Scientist: The surface this binder covers is a mostly helical face of a bacterial hemerythrin-like domain-containing protein, where nonpolar side chains lie among charged and polar ones. The binder is a 94-residue minibinder that meets it mainly through helices 3 and 4.

The target sequence is: MDIYARLKKDHDTQRALGEKIVETEGDSNERRALWRRYRVELEAHASAEEQTFYAELMSHPEASDQTRHSVSEHKDAADLVEEIEDMDMSSPGWLTKFKQLKHDIEHHVDEEEEDVFDLARKTIDDAKAEALTDRFNERKPAEEEKEAAK

The starting binder is: SPEVRRTAREIEELMEVLGVDEEVARQFREIAAEEEFSPTQVFILPPIKKYLQRFREMTGGGANLSPADKEKLREDLEVIIYMLKKARPPRRRR

Computed backbone of the complex, before any changes:
Amino acid sequence: MDIYARLKKDHDTQRALGEKIVETEGDSNERRALWRRYRVELEAHASAEEQTFYAELMSHPEASDQTRHSVSEHKDAADLVEEIEDMDMSSPGWLTKFKQLKHDIEHHVDEEEEDVFDLARKTIDDAKAEALTDRFNERKPAEEEKEAAK
Amino acid sequence: SPEVRRTAREIEELMEVLGVDEEVARQFREIAAEEEFSPTQVFILPPIKKYLQRFREMTGGGANLSPADKEKLREDLEVIIYMLKKARPPRRRR
Repeated sequence: MDIYARLKKDHDTQRALGEKIVETEGDSNERRALWRRYRVELEAHASAEEQTFYAELMSHPEASDQTRHSVSEHKDAADLVEEIEDMDMSSPGWLTKFKQLKHDIEHHVDEEEEDVFDLARKTIDDAKAEALTDRFNERKPAEEEKEAAK
Repeated sequence: SPEVRRTAREIEELMEVLGVDEEVARQFREIAAEEEFSPTQVFILPPIKKYLQRFREMTGGGANLSPADKEKLREDLEVIIYMLKKARPPRRRR
């Protein structure tokens, strides 16, 4: 599985979890469990991606503008995650705020798959892309452990 | 390590020249105070070195930075600092 398919696998996980969360009601055990999984997946993916894929892209001047944009979207999503964590899950506004996060995440991962991956294929040679896949596969579980311990 | 300390000093000087946001600069100084990068922060060293090389090439021979180039360099440096901050091991202090 190359780096692009590997990242898309995580994006599909995020999409599927987001769809499940919007179907929950109130403060339920199901919503709590799905939200925990979603938060861990988002943060672990973003951190592993930054340490590998985006660190490499940032090394190339022709990719720095896109990398800034993508990492800024990671930061905005993390801020929204914190806001949602502070909300009462039974609040009528909780799902409204979650839908904003879901929209932002889907826009971000769509943009990565449609635009950023094409730029990366032109920028990162095959040997480097293979090394990035190996490193991402090492970093993602480590970041999952870190996030799950919070 | 002497390399991390030299790199941190170079970044500190660039933060002043480029006018990096005060809170971002404070966050970097906290990272630099440890005088070593964690194993996860080490992944960010290659882009830091290329960033510093780019700056030296653009200013070599006394060339002035355009306002647009200066802004891009500042923004790039702020992203690098954010990535370094996020890669820090968590601190468990109540």

Colleague: All the structures and binding effects here are model predictions, so experiments might show something different. Each step edits the incumbent, the best design so far, and is judged against it.

Scientist: Would Glu75→Tyr in the binder be expected to raise or lower binding?

Colleague: Lower it, most likely, so the starting design stays. Glu75, on helix 4, forms a salt bridge with target Arg68, while tyrosine rests against that arginine without pairing charges. The ring may suit this spot poorly, though the contacts don't establish the cause.

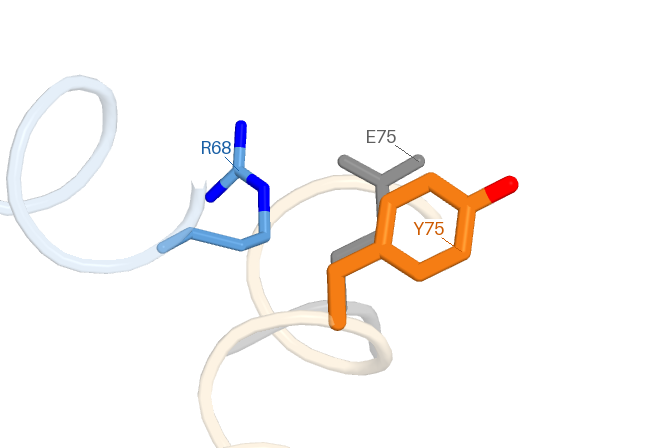
Glu75→Tyr beside target Arg68, with the old side chain gray, the new one orange and the target residue blue. The close-ups each come from a single predicted structure, whose polar contacts are dashed; only those that persist from model to model count as bonds in the text.

Scientist: Is Ile80→Phe expected to enhance or reduce affinity?

Colleague: It is expected to enhance it, and it joins the incumbent. Ile80, on helix 4, only grazes target Met58, whereas phenylalanine settles against it. An aromatic ring is a good partner for methionine and plausibly fills spare room. Binder Lys72 and Asp76 also gain hydrogen bonds to target Ser64.

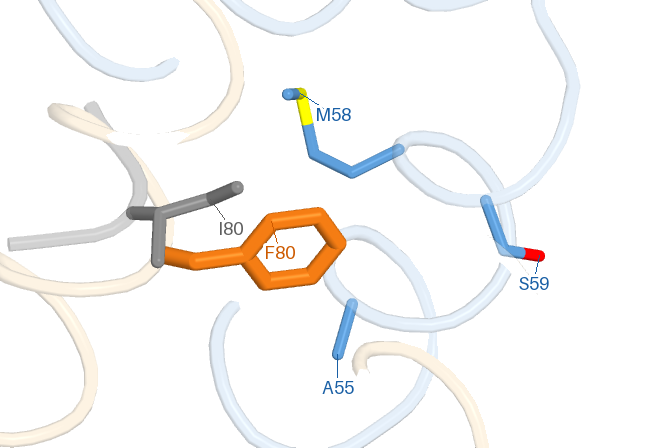
Ile80→Phe with target Ala55, Met58 and Ser59.

Scientist: Can you tell me whether Met83→Tyr makes this a weaker binder?

Colleague: Yes, it is predicted to be weaker, so methionine stays. Met83, on helix 4, lies against target Tyr54 and Ala55. Tyrosine also reaches target Glu50 and Val71, but binder Val79 loses its own contact with Val71. The rigid ring may crowd its neighbors.

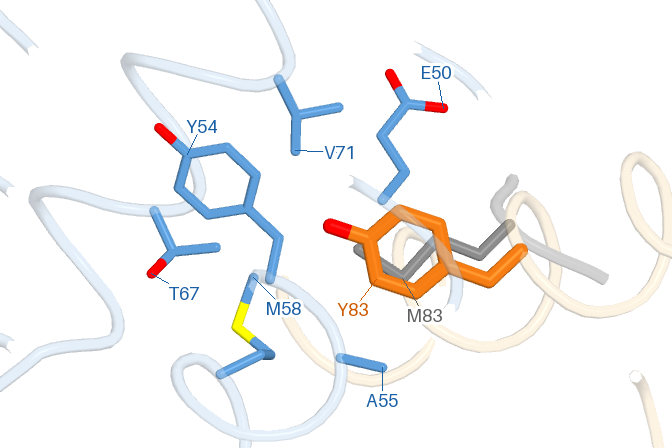
Met83→Tyr with target Glu50, Tyr54, Ala55 and Val71.

Scientist: Does Arg54→Ile weaken the binder?

Colleague: No, predicted binding is about the same, and the incumbent stands. Either side chain at this helix 3 position leans on Pro61 in a target loop, which suggests that this contact needs no charge.

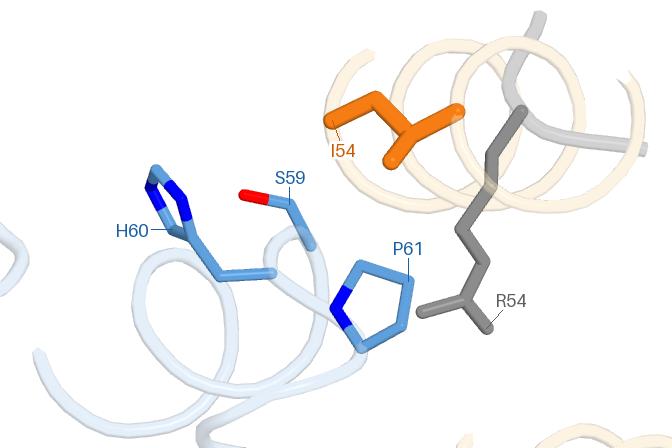
Arg54→Ile with target Ser59, His60 and Pro61.

Scientist: Does the Asp76→Ile variant hold the target more tightly?

Colleague: Seemingly not; its modelled grip loosens greatly, and the edit is dropped. Asp76, on helix 4, touches target Met58, hydrogen-bonds to Ser64 and forms a salt bridge with Arg68. Isoleucine still touches Met58 and Ser64 but can make neither polar interaction, which probably accounts for the loss.

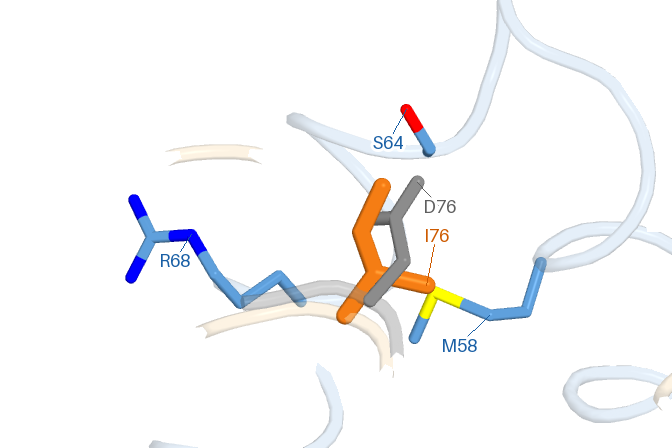
Asp76→Ile with target Met58, Ser64 and Arg68.

Scientist: How does Lys72→Gln change binding?

Colleague: It erodes predicted binding, so lysine stays. From helix 4, Lys72 hydrogen-bonds to target Ser64 and the Pro61 backbone, and pairs with Asp65. Glutamine keeps only the Ser64 bond. Removing a positive charge near target Arg68 apparently doesn't compensate.

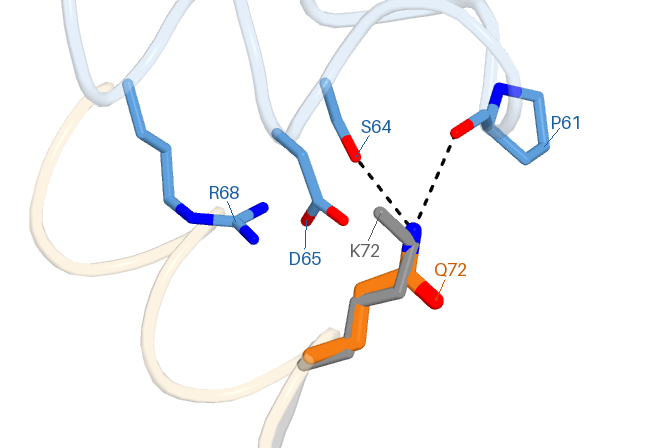
Lys72→Gln with target Pro61, Ser64, Asp65 and Arg68.

Scientist: Relative to the incumbent, would Lys50→Tyr raise or lower binding?

Colleague: It is expected to lower it sharply, and it isn't kept. Lys50, on helix 3, forms a salt bridge with target Glu56 and touches Ser59, though it also sits near target Lys128. Tyrosine retains just the Ser59 contact, and binder Lys72 loses its bond to target Ser64. The missing charge pair is a likely contributor.

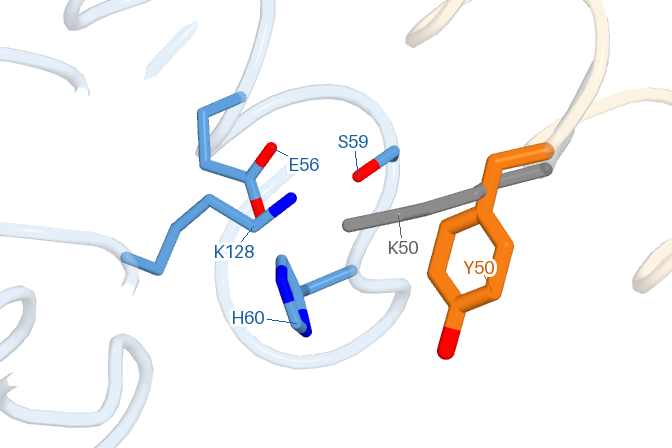
Lys50→Tyr with target Glu56, Ser59, His60 and Lys128.

Scientist: Is Glu75→Lys expected to be affinity-enhancing or affinity-reducing?

Colleague: Enhancing, by prediction, so the incumbent now carries Lys75 along with Phe80. The contacts don't explain it: lysine still lies along target Arg68, but the salt bridge gives way to neighboring positive charges. That bridge appears dispensable, so its loss alone is a poor explanation for the tyrosine result.

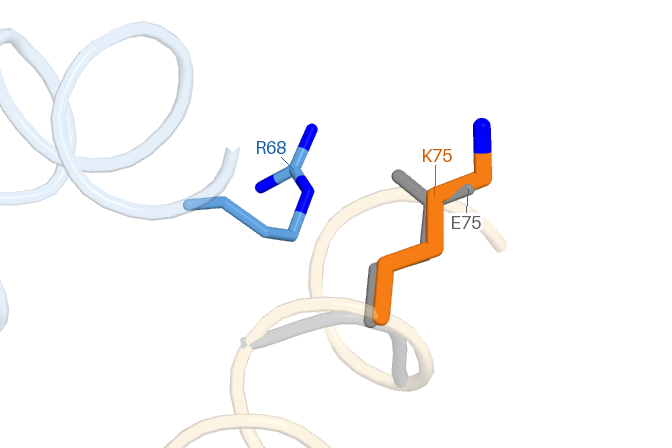
Glu75→Lys with target Arg68.

Scientist: I wonder whether Val79→Phe/Met83→Ile makes a weaker binder.

Colleague: Not weaker, just about equivalent in the predictions, so the pair isn't adopted. On helix 4, Phe79 keeps valine's contacts with target Met58, Arg68 and Val71 and adds Thr67. Ile83 keeps target Glu50 and adds Gln51. However, binder Lys86 and Arg88 lose backbone hydrogen bonds to target Lys146. Gains and losses may cancel, and the separate effects are unknown.

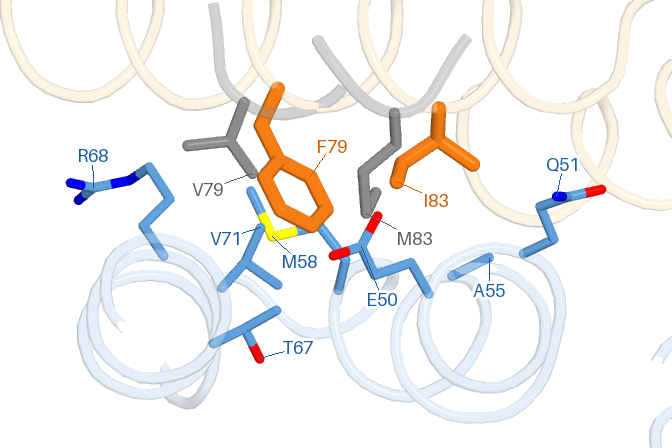
Val79→Phe/Met83→Ile with target Glu50, Gln51, Met58, Thr67, Arg68 and Val71.

Scientist: Does Val79→Asp make this a weaker binder?

Colleague: Yes, it is predicted to be far weaker, and valine stays. Aspartate keeps the contact with target Met58 and gains a salt bridge to the target's Lys75, but loses Arg68 and Val71. Placing a carboxylate against nonpolar surface probably costs more in lost hydration than the bridge repays.

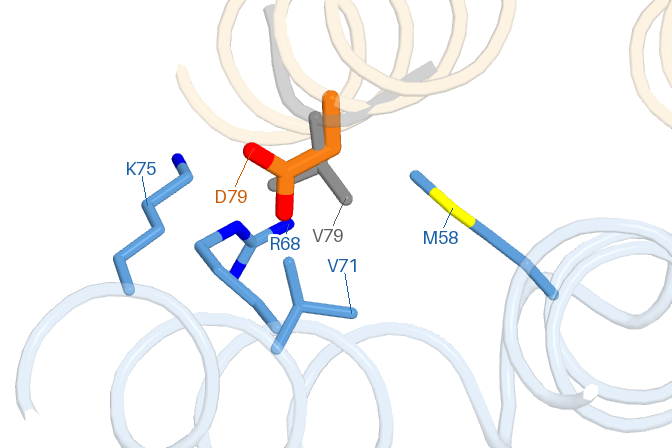
Val79→Asp with target Met58, Arg68, Val71 and Lys75.

Scientist: Does the Asp76→Gln variant hold on more tightly?

Colleague: Seemingly not; its computed grip is much looser, so it is set aside. Glutamine gives up aspartate's interactions with target Met58, Ser64 and Arg68 and hardly engages the surface. Polarity alone seems insufficient when the side chain is longer and uncharged.

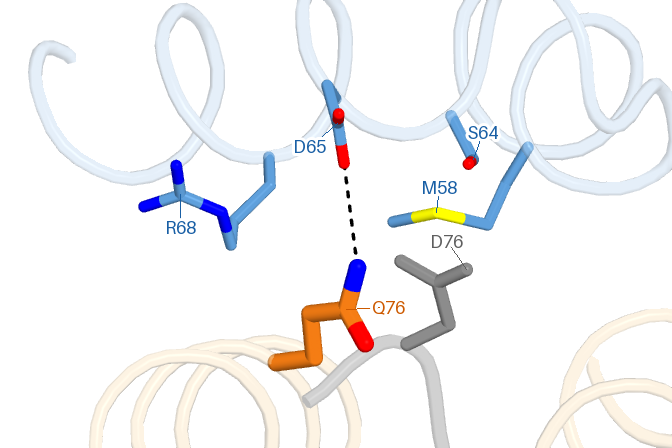
Asp76→Gln with target Met58, Ser64, Asp65 and Arg68.

Scientist: Briefly, what does Lys72→Leu/Arg88→Tyr do to binding?

Colleague: It erodes predicted binding severely, and neither edit is kept. Leucine loses lysine's polar links to target Pro61, Ser64 and Asp65. In a binder loop, Tyr88 loses the backbone hydrogen bond to target Lys146 and merely brushes Gln51. The earlier Lys72→Gln result suggests that position 72 contributes, but its share is unclear.

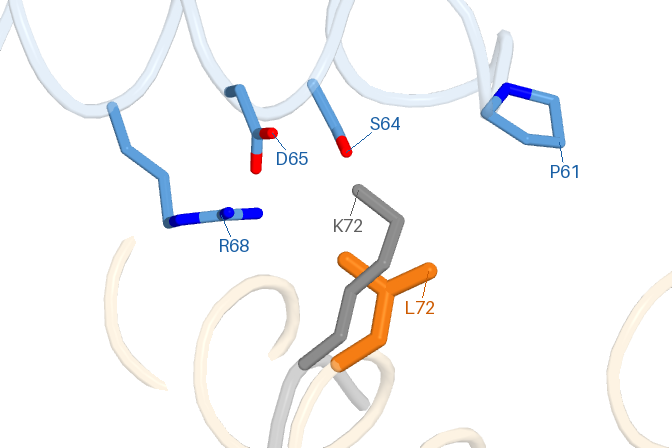
Lys72→Leu with target Pro61, Ser64, Asp65 and Arg68.

Scientist: Would Asp76→Ala be expected to raise or lower binding?

Colleague: Lower it, the predictions say, so aspartate remains. Alanine scarcely reaches target Met58 and cannot bond with Ser64 or Arg68. The penalty is milder than with isoleucine or glutamine, perhaps because alanine removes those interactions without adding ill-fitting bulk.

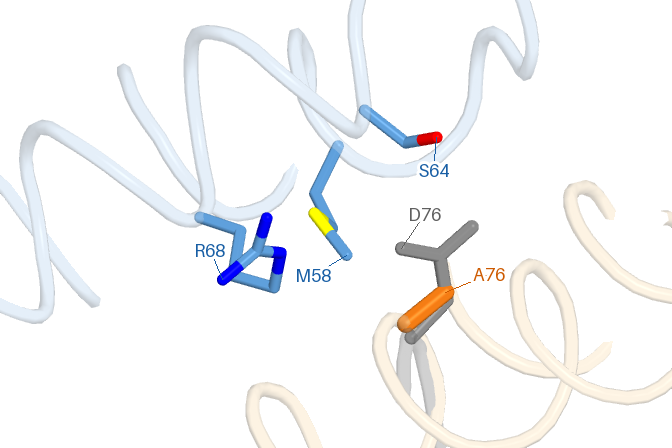
Asp76→Ala with target Met58, Ser64 and Arg68.

Scientist: Should Phe43→Ser/Tyr51→Gln enhance or reduce affinity?

Colleague: It is expected to reduce it greatly, and the incumbent stands. On helix 3, Phe43 rests against target Arg135, and Tyr51 against target Ser59 and Pro61. Their replacements make only glancing contact, and binder Arg54 loses hydrogen bonds to target Ser59 and His60. Losing broad aromatic surfaces probably hurts, though neither edit can be singled out.

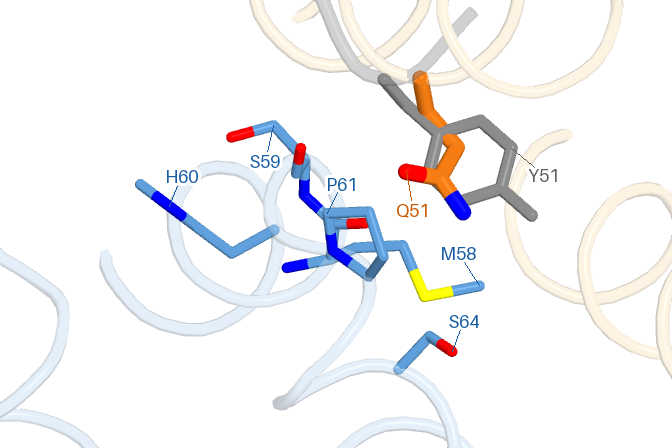
Tyr51→Gln with target Met58, Ser59, Pro61 and Ser64.

Scientist: Could you tell me if Phe80→Ile/Lys86→Phe weakens the binder?

Colleague: Yes, modelled binding is weaker, so both are dropped. Ile80 still touches target Met58, but undoes an earlier gain. Further along helix 4, Lys86 contacts target Ser47, pairs with Glu50 and makes a backbone hydrogen bond to Lys146, while phenylalanine only skims Ser47 and Glu50. Either edit, or both, could be responsible.

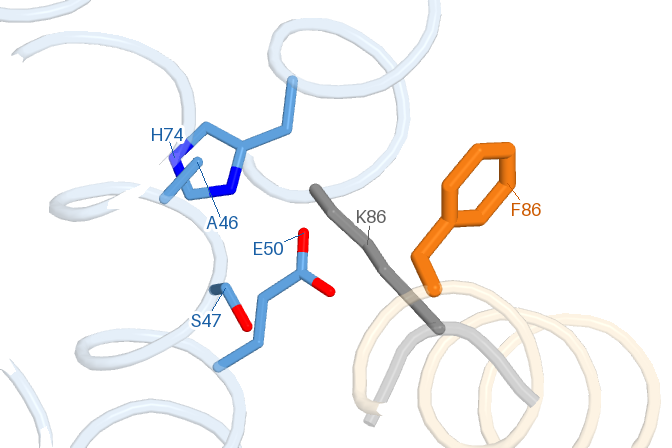
Lys86→Phe with target Ala46, Ser47, Glu50 and His74.

Scientist: Does Thr40→Ser/Met83→Ile make it a weaker binder?

Colleague: No, it is predicted to be stronger, and both edits enter the incumbent. On helix 3, Thr40 touches target Gln51 and hydrogen-bonds to Arg139; serine bonds to Gln51 instead while still touching Arg139. Met83 by now contacts only target Glu50, and isoleucine adds Gln51 and Ala55. Binder Phe43 also gains target Thr52 and Leu132. The compact side chains may let the helices seat better, but the credit belongs to the pair.

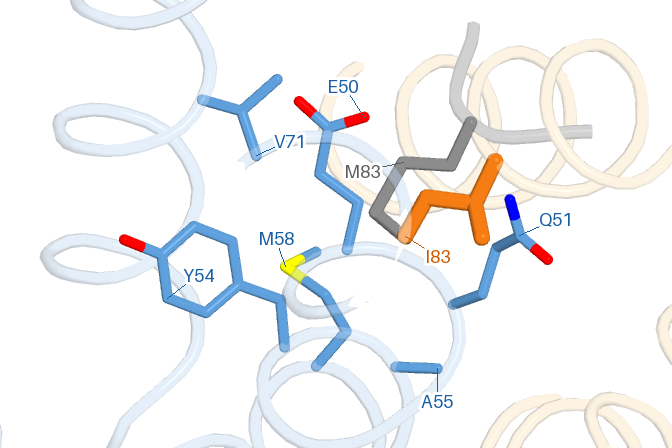
Met83→Ile with target Glu50, Gln51, Tyr54 and Ala55.

Scientist: Does the Asp69→Glu variant grip the target more tightly?

Colleague: Seemingly not; its predicted grip stays similar, and Asp69 remains. Neither side chain at this helix 4 position makes lasting contact with the target, so a longer one with the same charge presumably changes little.

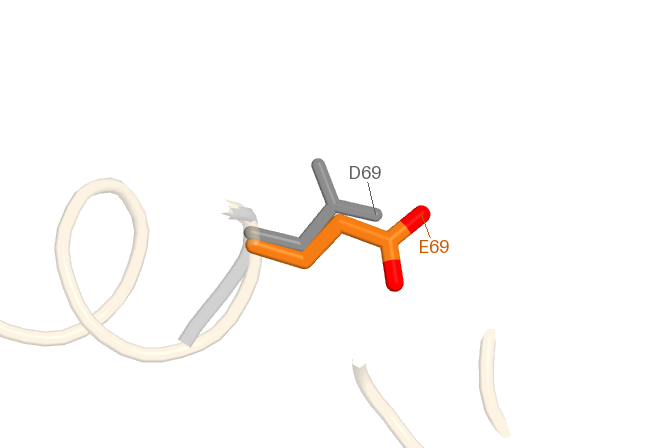
Asp69→Glu, with no target residue near enough to be drawn.

Scientist: In short, how does Lys86→Glu change binding?

Colleague: It leaves computed binding about as it is, so lysine is retained. Glutamate keeps the backbone hydrogen bond to target Lys146 but loses the links to Ser47 and Gln51 and the salt bridge with Glu50. The contacts don't explain why this costs so little, but the positive charge appears optional.

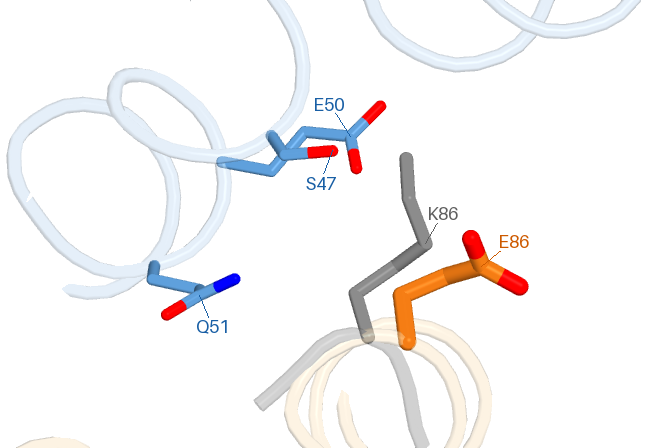
Lys86→Glu with target Ser47, Glu50 and Gln51.

Scientist: Which design is best overall?

Colleague: The incumbent carrying Thr40→Ser/Glu75→Lys/Ile80→Phe/Met83→Ile. It is predicted to bind far better than the start, and its interface is modelled with confidence.

Its sequence is: SPEVRRTAREIEELMEVLGVDEEVARQFREIAAEEEFSPSQVFILPPIKKYLQRFREMTGGGANLSPADKEKLRKDLEVFIYILKKARPPRRRR

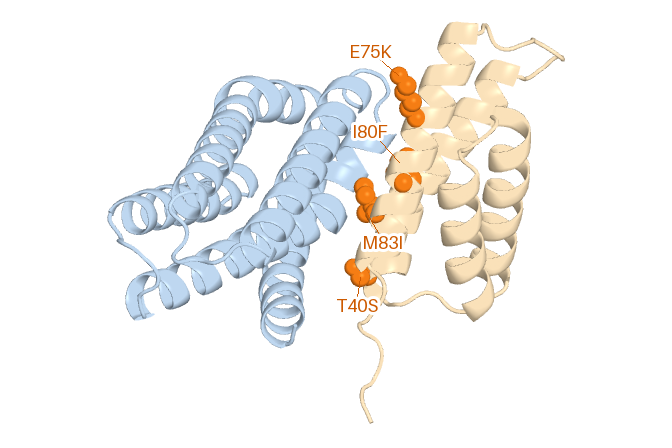
The whole final complex, with the target pale blue, the binder pale orange and the side chains that differ from the start as orange spheres.

Scientist: So what does this target want from a binder?

Colleague: On helix 4, the predictions favor a nonpolar patch beside a precise polar network. Binder Val79 and Phe80 cover target Met58, and Ile83 reaches target Ala55, an edit favored together with binder Ser40. Alongside, position 76 calls for a short acidic side chain facing target Ser64 and Arg68, and position 72 for a lysine reaching target Pro61, Ser64 and Asp65. On helix 3, they favor Lys50 near target Glu56, and keeping the aromatic pair Phe43 and Tyr51.

They disfavor aspartate at binder position 79, tyrosine at 50, 75 or 83, and neutral replacements at 72 or 76, while 54, 69 and 86 tolerate the single edits tried. Salt bridges need judging individually: the predictions favor keeping those of binder Lys50, Lys72 and Asp76, are indifferent to that of Lys86, and prefer lysine at 75 even though it gives one up.